Designing a minibinder against glutamate-ammonia-ligase adenylyltransferase

Our target is glutamate-ammonia-ligase adenylyltransferase from Actinomycetes, an enzyme that regulates glutamine synthetase.

Here is its sequence, which may cover just one domain: MENERLPQAADPTRHLKLGRGSLSDVEWLVQVIQLQHAHAHPALRTPTTLGALDAAVDSRLVAEDDAARLRDAWLLASRVRSAMTLWTNRTADVLPAERAALDAIARLLEYPPGSASVLEEEYLGVTRRARAVFERLFYGIDEQLDPRGA

We start from this minibinder of 93 residues: MDREKFFMLLSAFFRRIDEEKAEKGAKFLKENPDVFDLIVDFLAKAGEDGREEFIRLMEEKGLPEEFVESFREAAQDGYDFRKLVGAVRLIAR

A model of the two together, with the target as the first chain:
Amino acid sequence: MENERLPQAADPTRHLKLGRGSLSDVEWLVQVIQLQHAHAHPALRTPTTLGALDAAVDSRLVAEDDAARLRDAWLLASRVRSAMTLWTNRTADVLPAERAALDAIARLLEYPPGSASVLEEEYLGVTRRARAVFERLFYGIDEQLDPRGA
Amino acid sequence: MDREKFFMLLSAFFRRIDEEKAEKGAKFLKENPDVFDLIVDFLAKAGEDGREEFIRLMEEKGLPEEFVESFREAAQDGYDFRKLVGAVRLIAR
């Protein structure tokens, strides 16, 4: 019943901030790693999400390939959100479905003209891959961070 | 494992929902440490389906209405409670 109150644009695949595999997932995973491990790994005490993610890789808390997928989604979602803000002059958190809006965003992101579908497919792909990483690492954080290897 | 770690966790979680309302909730919890402790204890023991019970707890303990409503609206997206419970349990270990 809670889902009956979601805006259509709140589809988990299209919300730039709160959507599956987008900004909130990546940032939350990184913040939990920081809260759990920064006492033993001072490099995690950094103000940026990507800096903390790099430190987590260096500390062997996150595999390099997993971090790359999280980074790709974070970067593209951040760039799209910034372009949306420039284009609309407001905070906008939903990847538009309209072709003209997508094309305008793609042009602000320096894609060739007519790249609306390319941007959309790239965004949905990177966030899908990041979501798979998030689900595995977040629900396995105990197991991955527990030295017993359970 | 201390109160500061849980306060930072809860603050981080709720600020992603609505920063202004999260600040009102944080102020309340700082001023009411017994309520804060009850909330952490609840979350550490909650199942992933305990969202409605959590909302009722916050209402019963007098957390600011705007804060509780911002969580109620966000929780309707279907998984933010799981992310909160999972994180609290990891920090509590």

The site is mostly helical. One stretch of the target presents polar Ser24, Asp25 and Glu27, then the largely hydrophobic surface of Trp28, Val32 and Leu35. Another supplies Phe134, Phe138, Tyr139 and Ile141, and a loop adds Lys17, Leu18 and Arg20.

The starting binder meets this surface with its first and sixth helices. Its Leu9, Phe13, Lys83 and Ala87 gather around the target's Trp28, while its Met8, Leu9 and Ile91 touch the target's Leu35. Each trial makes one or more swaps in the best design so far. However believable they seem, all the structures and effects on binding here are computed, and none has been measured.

We begin with p.Met8Phe, p.Arg72Tyr and p.Ala87His, and predicted affinity is far lower. The model cannot place this variant reliably, so we have only the old contacts to go on. The binder's Met8 rests on target Leu35, its Ala87 sits against target Trp28 and Phe138, and its Arg72 has no steady partner. Histidine may be too bulky for the space beside those rings, but any of the swaps could be responsible.

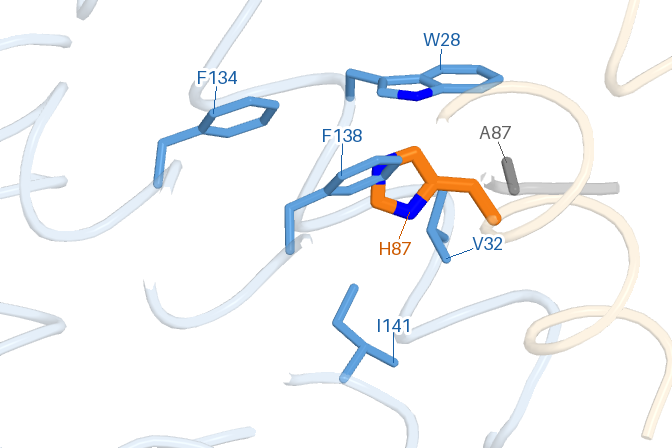
The p.Ala87His swap, laid onto the earlier design's pose near target Trp28, Val32 and Phe138, with the old side chain gray, the new one orange and target residues blue. Dashes in these pictures mark polar contacts in a single prediction; the text follows the consensus of the predictions, so the two can differ.

The second trial pairs p.Arg16Met with p.Gly86Ala. Predicted affinity increases, and both swaps are carried forward. Binder position 16 gives up a salt bridge to target Glu27 and settles against Ser24 and Trp28, keeping its backbone hydrogen bond to Lys17. At position 86, glycine only grazes target Phe138, whereas alanine's methyl group meets both Phe138 and Tyr139. Either swap could help by covering aromatic surface, and alanine also generally favors a helix.

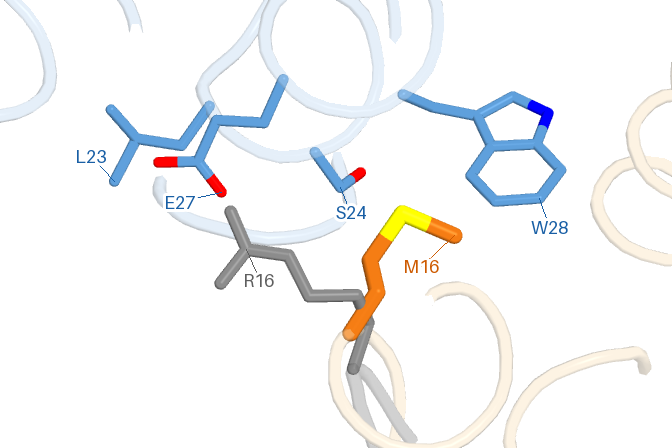
The p.Arg16Met swap beside target Ser24, Glu27 and Trp28.

Next comes p.Asp80Glu alone, which makes the design more likely to bind, by the model, so we keep it. The binder's aspartate has no lasting contact with the target, but glutamate reaches Leu18 in the target's loop. Since the charge is the same, the extra length is the likely advantage. Elsewhere, binder Arg15 gains a backbone hydrogen bond to target Lys17 and binder Leu84 meets Trp28, though some packing against target Tyr139 and Gln36 is lost.

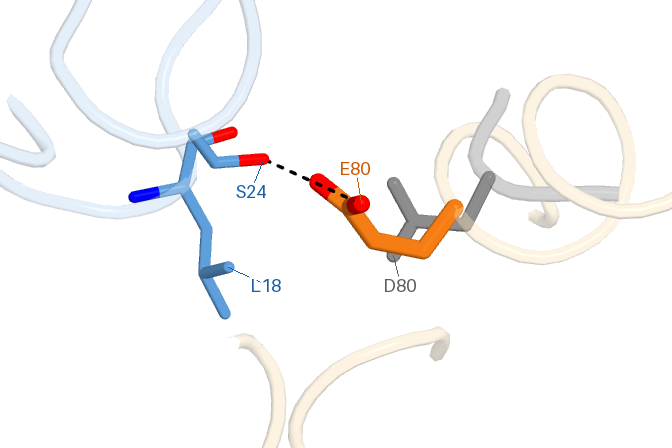
The p.Asp80Glu swap with target Leu18 and Ser24.

With p.Ala74Gln, p.Lys83Gln and p.Leu84Ile, predicted affinity decreases sharply. Consider what the binder's Lys83 does: it lies against target Trp28 and Phe134, hydrogen-bonds to Ser24 and forms a salt bridge with Asp25. Glutamine keeps the aromatic contacts and hydrogen-bonds to Asp25, but it has no charge to offer. The binder shifts and loses contacts with the target's loop. Its Ile84 still touches Trp28 and its Gln74 finds no steady partner, so the missing charge is a reasonable suspect, though it is not tested alone.

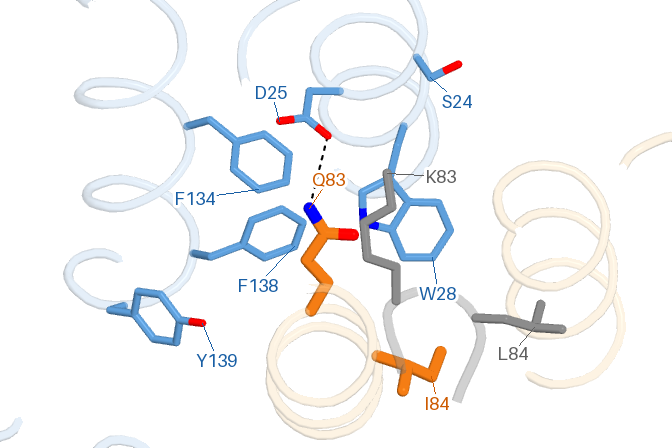
The p.Lys83Gln and p.Leu84Ile swaps among target Ser24, Asp25, Trp28 and Phe134.

The fifth trial brings in p.Asp77Trp and p.Ile91Trp, and predicted affinity is lower. Binder position 77 trades a salt bridge with target Arg20 for contact with Pro12 and His15, while the tryptophan at 91 spreads from target Leu35 onto Val32 and Gln36. However, the binder moves, and its Lys83 and Leu84 each give up an interaction with Trp28. Accommodating large rings at the edges may cost a good fit in the middle.

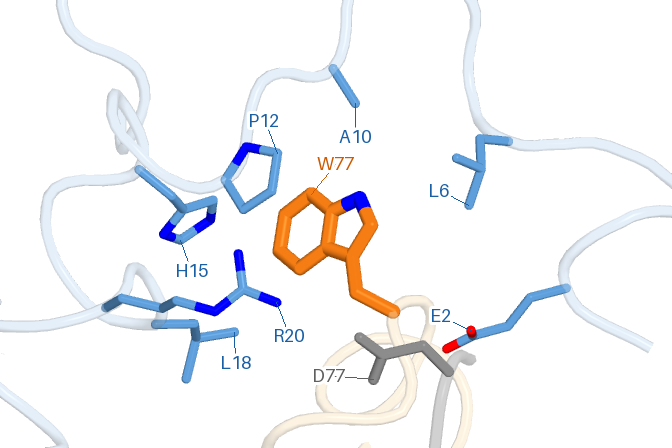
The p.Asp77Trp swap near target Pro12, His15 and Arg20.

Now take p.Met8Gln by itself. Predicted affinity is about the same, and the swap is not adopted. Glutamine leans on target Leu35 as methionine does, although binder Glu80 slips away from Leu18. Position 8 apparently tolerates a polar side chain of similar length.

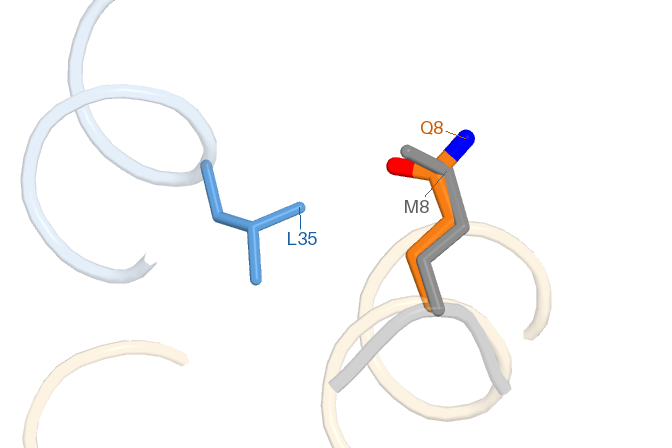
The p.Met8Gln swap next to target Leu35.

Combining p.Leu9Ile with p.Arg15Glu leaves the design less likely to bind, by the model. The binder's Ile9 retains leucine's contacts with target Trp28 and Leu35. Its Glu15, however, only brushes target Lys17 and lacks the earlier backbone hydrogen bond, and its Glu80 loses Leu18. You might expect a glutamate to pair with that lysine, yet no salt bridge appears. A looser hold on the loop could explain the result, as could the different shape of isoleucine.

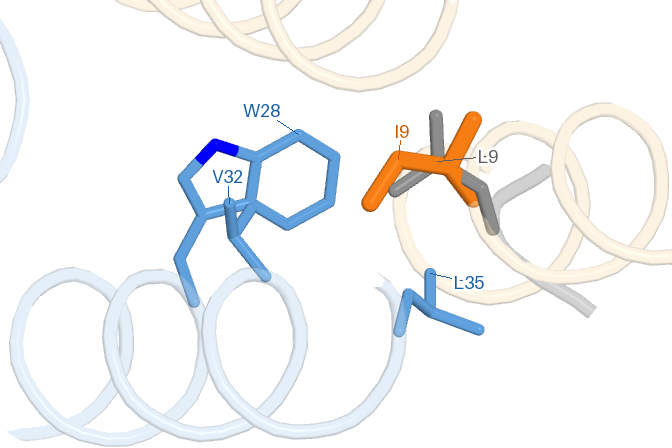
The p.Leu9Ile swap with target Trp28, Val32 and Leu35.

In the eighth trial, p.Ile39Leu, predicted affinity decreases. This position lies in the binder's third helix, and neither side chain keeps contact with the target. Even so, binder Arg15, Glu80 and Leu84 lose their respective contacts with Lys17, Leu18 and Trp28, and Glu80 ends up near the like charge of target Asp25. The effect is presumably indirect, perhaps through the way the binder's helices fit together.

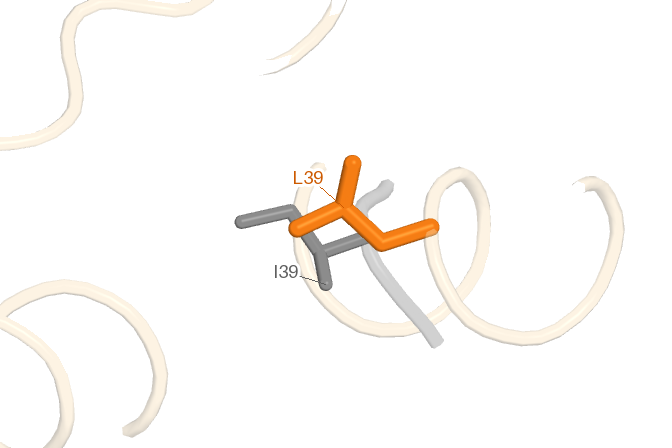
The p.Ile39Leu swap, with no target residue close enough to draw.

We then try p.Leu9Met, p.Lys83Met and p.Leu90Phe, and the design is far less likely to bind, by the model. No dependable bound arrangement emerges. Before the swaps, binder Leu9 touches target Trp28 and Leu35, and binder Leu90 touches Val32. Methionine at 83 can imitate lysine's hydrocarbon stem but cannot form its salt bridge to Asp25. That fits the earlier glutamine result, though again the accompanying swaps may share the blame.

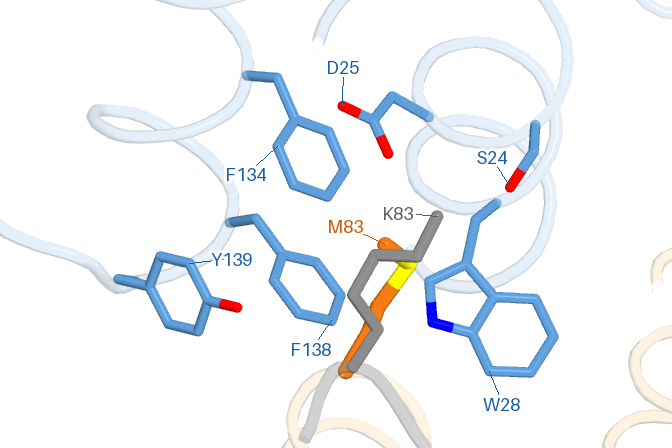
The p.Lys83Met swap, laid onto the earlier design's pose among target Ser24, Asp25, Trp28 and Phe134.

The tenth trial combines p.Met8Gln, p.Phe71Met and p.Leu90Met. Predicted affinity is higher, and all three enter the best design so far. Where the binder's Leu90 touches target Val32, the flexible Met90 lies against Phe138 and Ile141. Binder Ala12 also picks up target Gln31, and Glu80 gains a hydrogen bond to Trp28 as Lys83 loses its backbone bond there. The binder's Gln8, roughly neutral on its own, stays on Leu35, and position 71 has no steady target contact either way. Met90 is thus the most direct explanation, but an internal effect of Met71 remains possible.

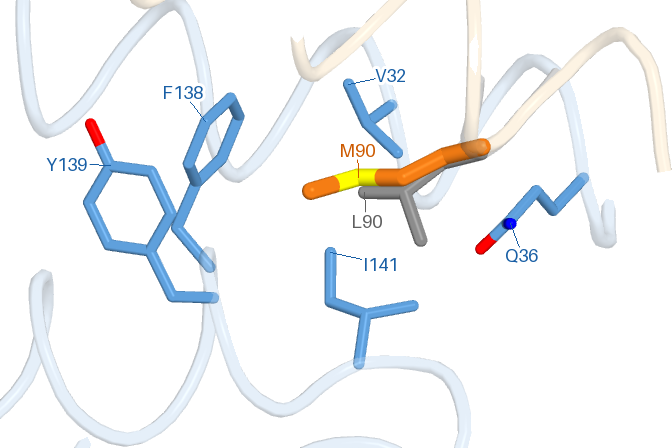
The p.Leu90Met swap near target Val32, Phe138 and Ile141.

After p.Ala44Met, p.Lys45Glu and p.Ile91Val, predicted affinity is essentially unchanged, and we keep none of them. Binder positions 44 and 45, in the third helix, do not engage the target before or after. Valine at 91 still reaches target Leu35, which suggests that a smaller branched side chain is enough there.

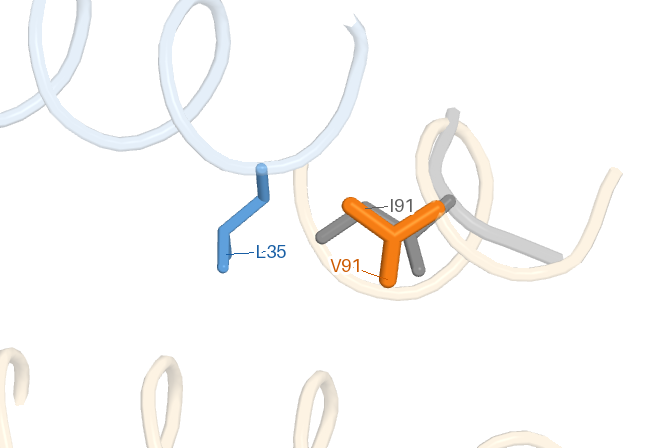
The p.Ile91Val swap beside target Leu35.

The twelfth trial makes p.Arg15Phe, p.Arg82Ala and p.Leu84Tyr, and predicted affinity is much lower. The variant has no trustworthy position on the target. Removing the binder's Arg82 ought to relieve repulsion from target Arg20, but any such benefit is outweighed. Tyrosine may crowd target Trp28 where leucine fits, or replacing Arg15 may disturb its backbone bond to Lys17. We cannot separate these possibilities.

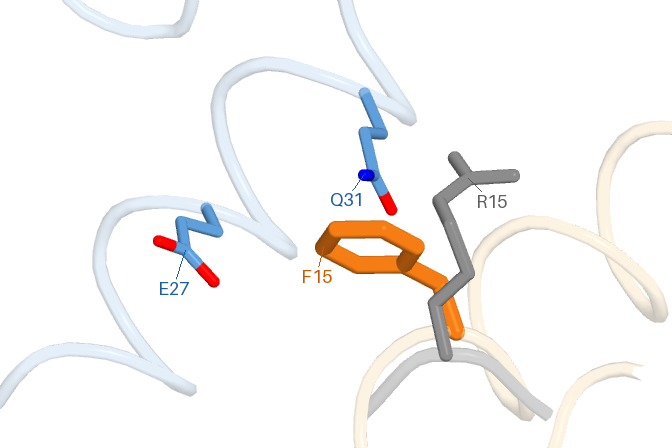
The p.Arg15Phe swap with target Glu27 and Gln31.

Next are the neighboring swaps p.Tyr79Arg and p.Glu80Val, with which predicted affinity decreases greatly. In the best design so far, binder Tyr79 lies against target Arg20 and hydrogen-bonds to Asp25, while binder Glu80 touches Leu18 and hydrogen-bonds to Ser24 and Trp28. The new arginine puts a positive charge beside Arg20, valine holds none of glutamate's contacts, and the binder changes position. Repulsion and lost hydrogen bonds could both contribute.

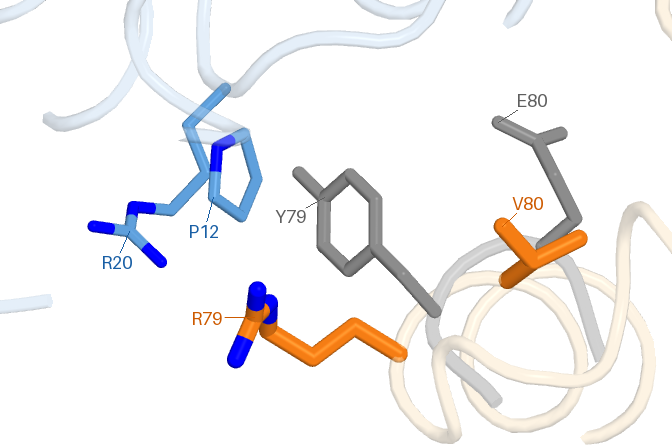
The p.Tyr79Arg and p.Glu80Val swaps near target Pro12 and Arg20, with the old binder laid onto the new pose.

With p.Arg15Met and p.Ala87Phe, the design is much less likely to bind, by the model. The phenylalanine keeps alanine's contact with target Trp28 and adds Val32, but binder Lys5 and Gln8 come away from Leu35. Meanwhile, the binder's Met15 loses the backbone bond to Lys17. The large ring may wedge the first helix off the target, although position 15 could matter as well.

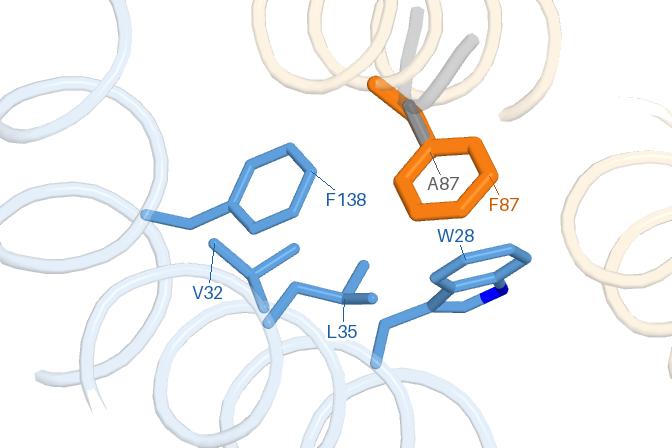
The p.Ala87Phe swap among target Trp28, Val32, Leu35 and Phe138.

The fifteenth trial is p.Glu80Leu alone, and predicted affinity is far lower. Leucine's side chain cannot hydrogen-bond to target Ser24 or Trp28, and it hardly reaches Leu18. The binder shifts, and its first helix loses contacts with target Lys17, Glu27 and Leu35. Here we can assign the loss to one swap. Taken with aspartate and valine, it suggests that position 80 needs both reach and a polar tip.

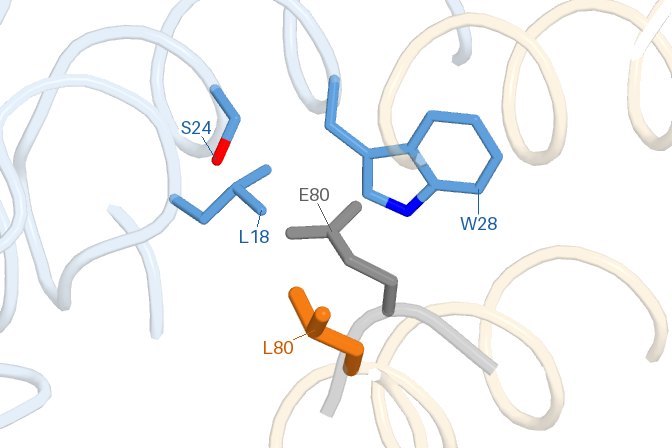
The p.Glu80Leu swap beside target Leu18, Ser24 and Trp28.

With p.Asp77Glu, predicted affinity stays about level, so aspartate remains. This binder loop residue exchanges its salt bridge to target Arg20 for contact with Leu6, and binder Gln76 meets Leu18. The gains and the loss may simply cancel.

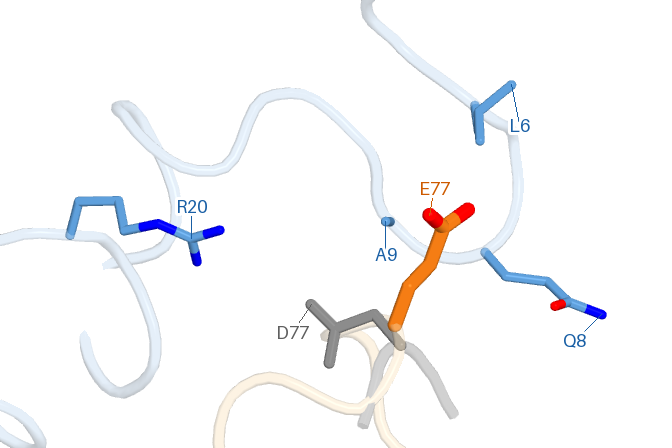
The p.Asp77Glu swap near target Leu6 and Arg20.

The seventeenth trial, p.Phe36Leu, leaves predicted affinity much as it is and is not carried forward. Neither residue at this position in the binder's third helix makes steady contact with the target, and the fold seems to accept the smaller one.

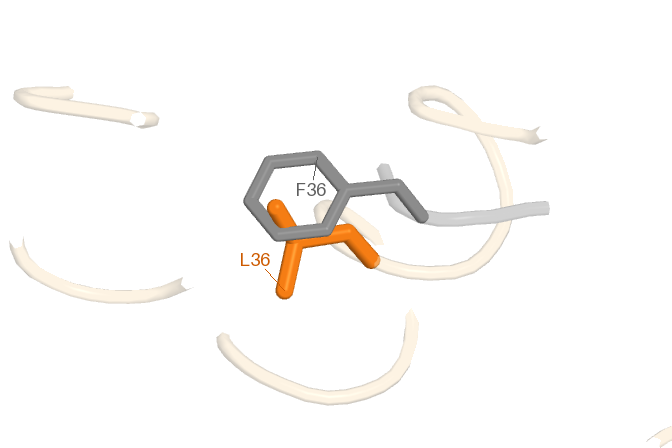
The p.Phe36Leu swap, with no target residue near enough to show.

The best design overall is therefore the one from the tenth trial, carrying p.Met8Gln, p.Arg16Met, p.Phe71Met, p.Asp80Glu, p.Gly86Ala and p.Leu90Met. Its predicted affinity is far higher than that of the start, and the model is confident about its interface.

Here is its sequence: MDREKFFQLLSAFFRMIDEEKAEKGAKFLKENPDVFDLIVDFLAKAGEDGREEFIRLMEEKGLPEEFVESMREAAQDGYEFRKLVAAVRMIAR

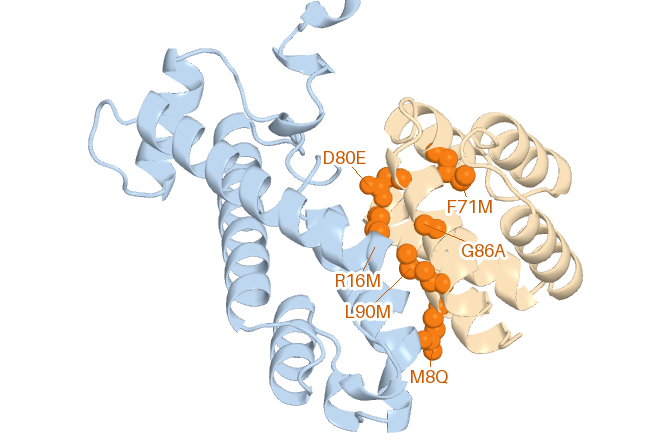
The whole final complex, with the target pale blue, the binder pale orange and the side chains that differ from the start as orange spheres.

So what does this target want? The predictions favor a binder that surrounds the target's Trp28 while satisfying the polar residues beside it. The clearest case is glutamate at binder position 80, which reaches Leu18 and hydrogen-bonds to Ser24 and Trp28. Combined swaps suggest, less firmly, keeping Lys83 for its salt bridge to target Asp25, Tyr79 against Arg20 and Asp25, and Arg15 beside Lys17.

Around these, the predictions favor modest hydrophobic side chains: methionine at binder positions 16 and 90, alanine at 86 and 87, and leucine at 84, together covering target Trp28, Phe138 and Ile141. Leucine at 9 and isoleucine or valine at 91 cover target Leu35. Designs fare worse in the model when they shorten position 80 or make it hydrophobic, remove the charge at 83, or put a positive charge at 79. The same goes for those that bring large rings into positions 84, 87, 90 or 91, although these always come with other swaps. Even away from the interface, the predictions favor leaving the binder's Ile39 in place.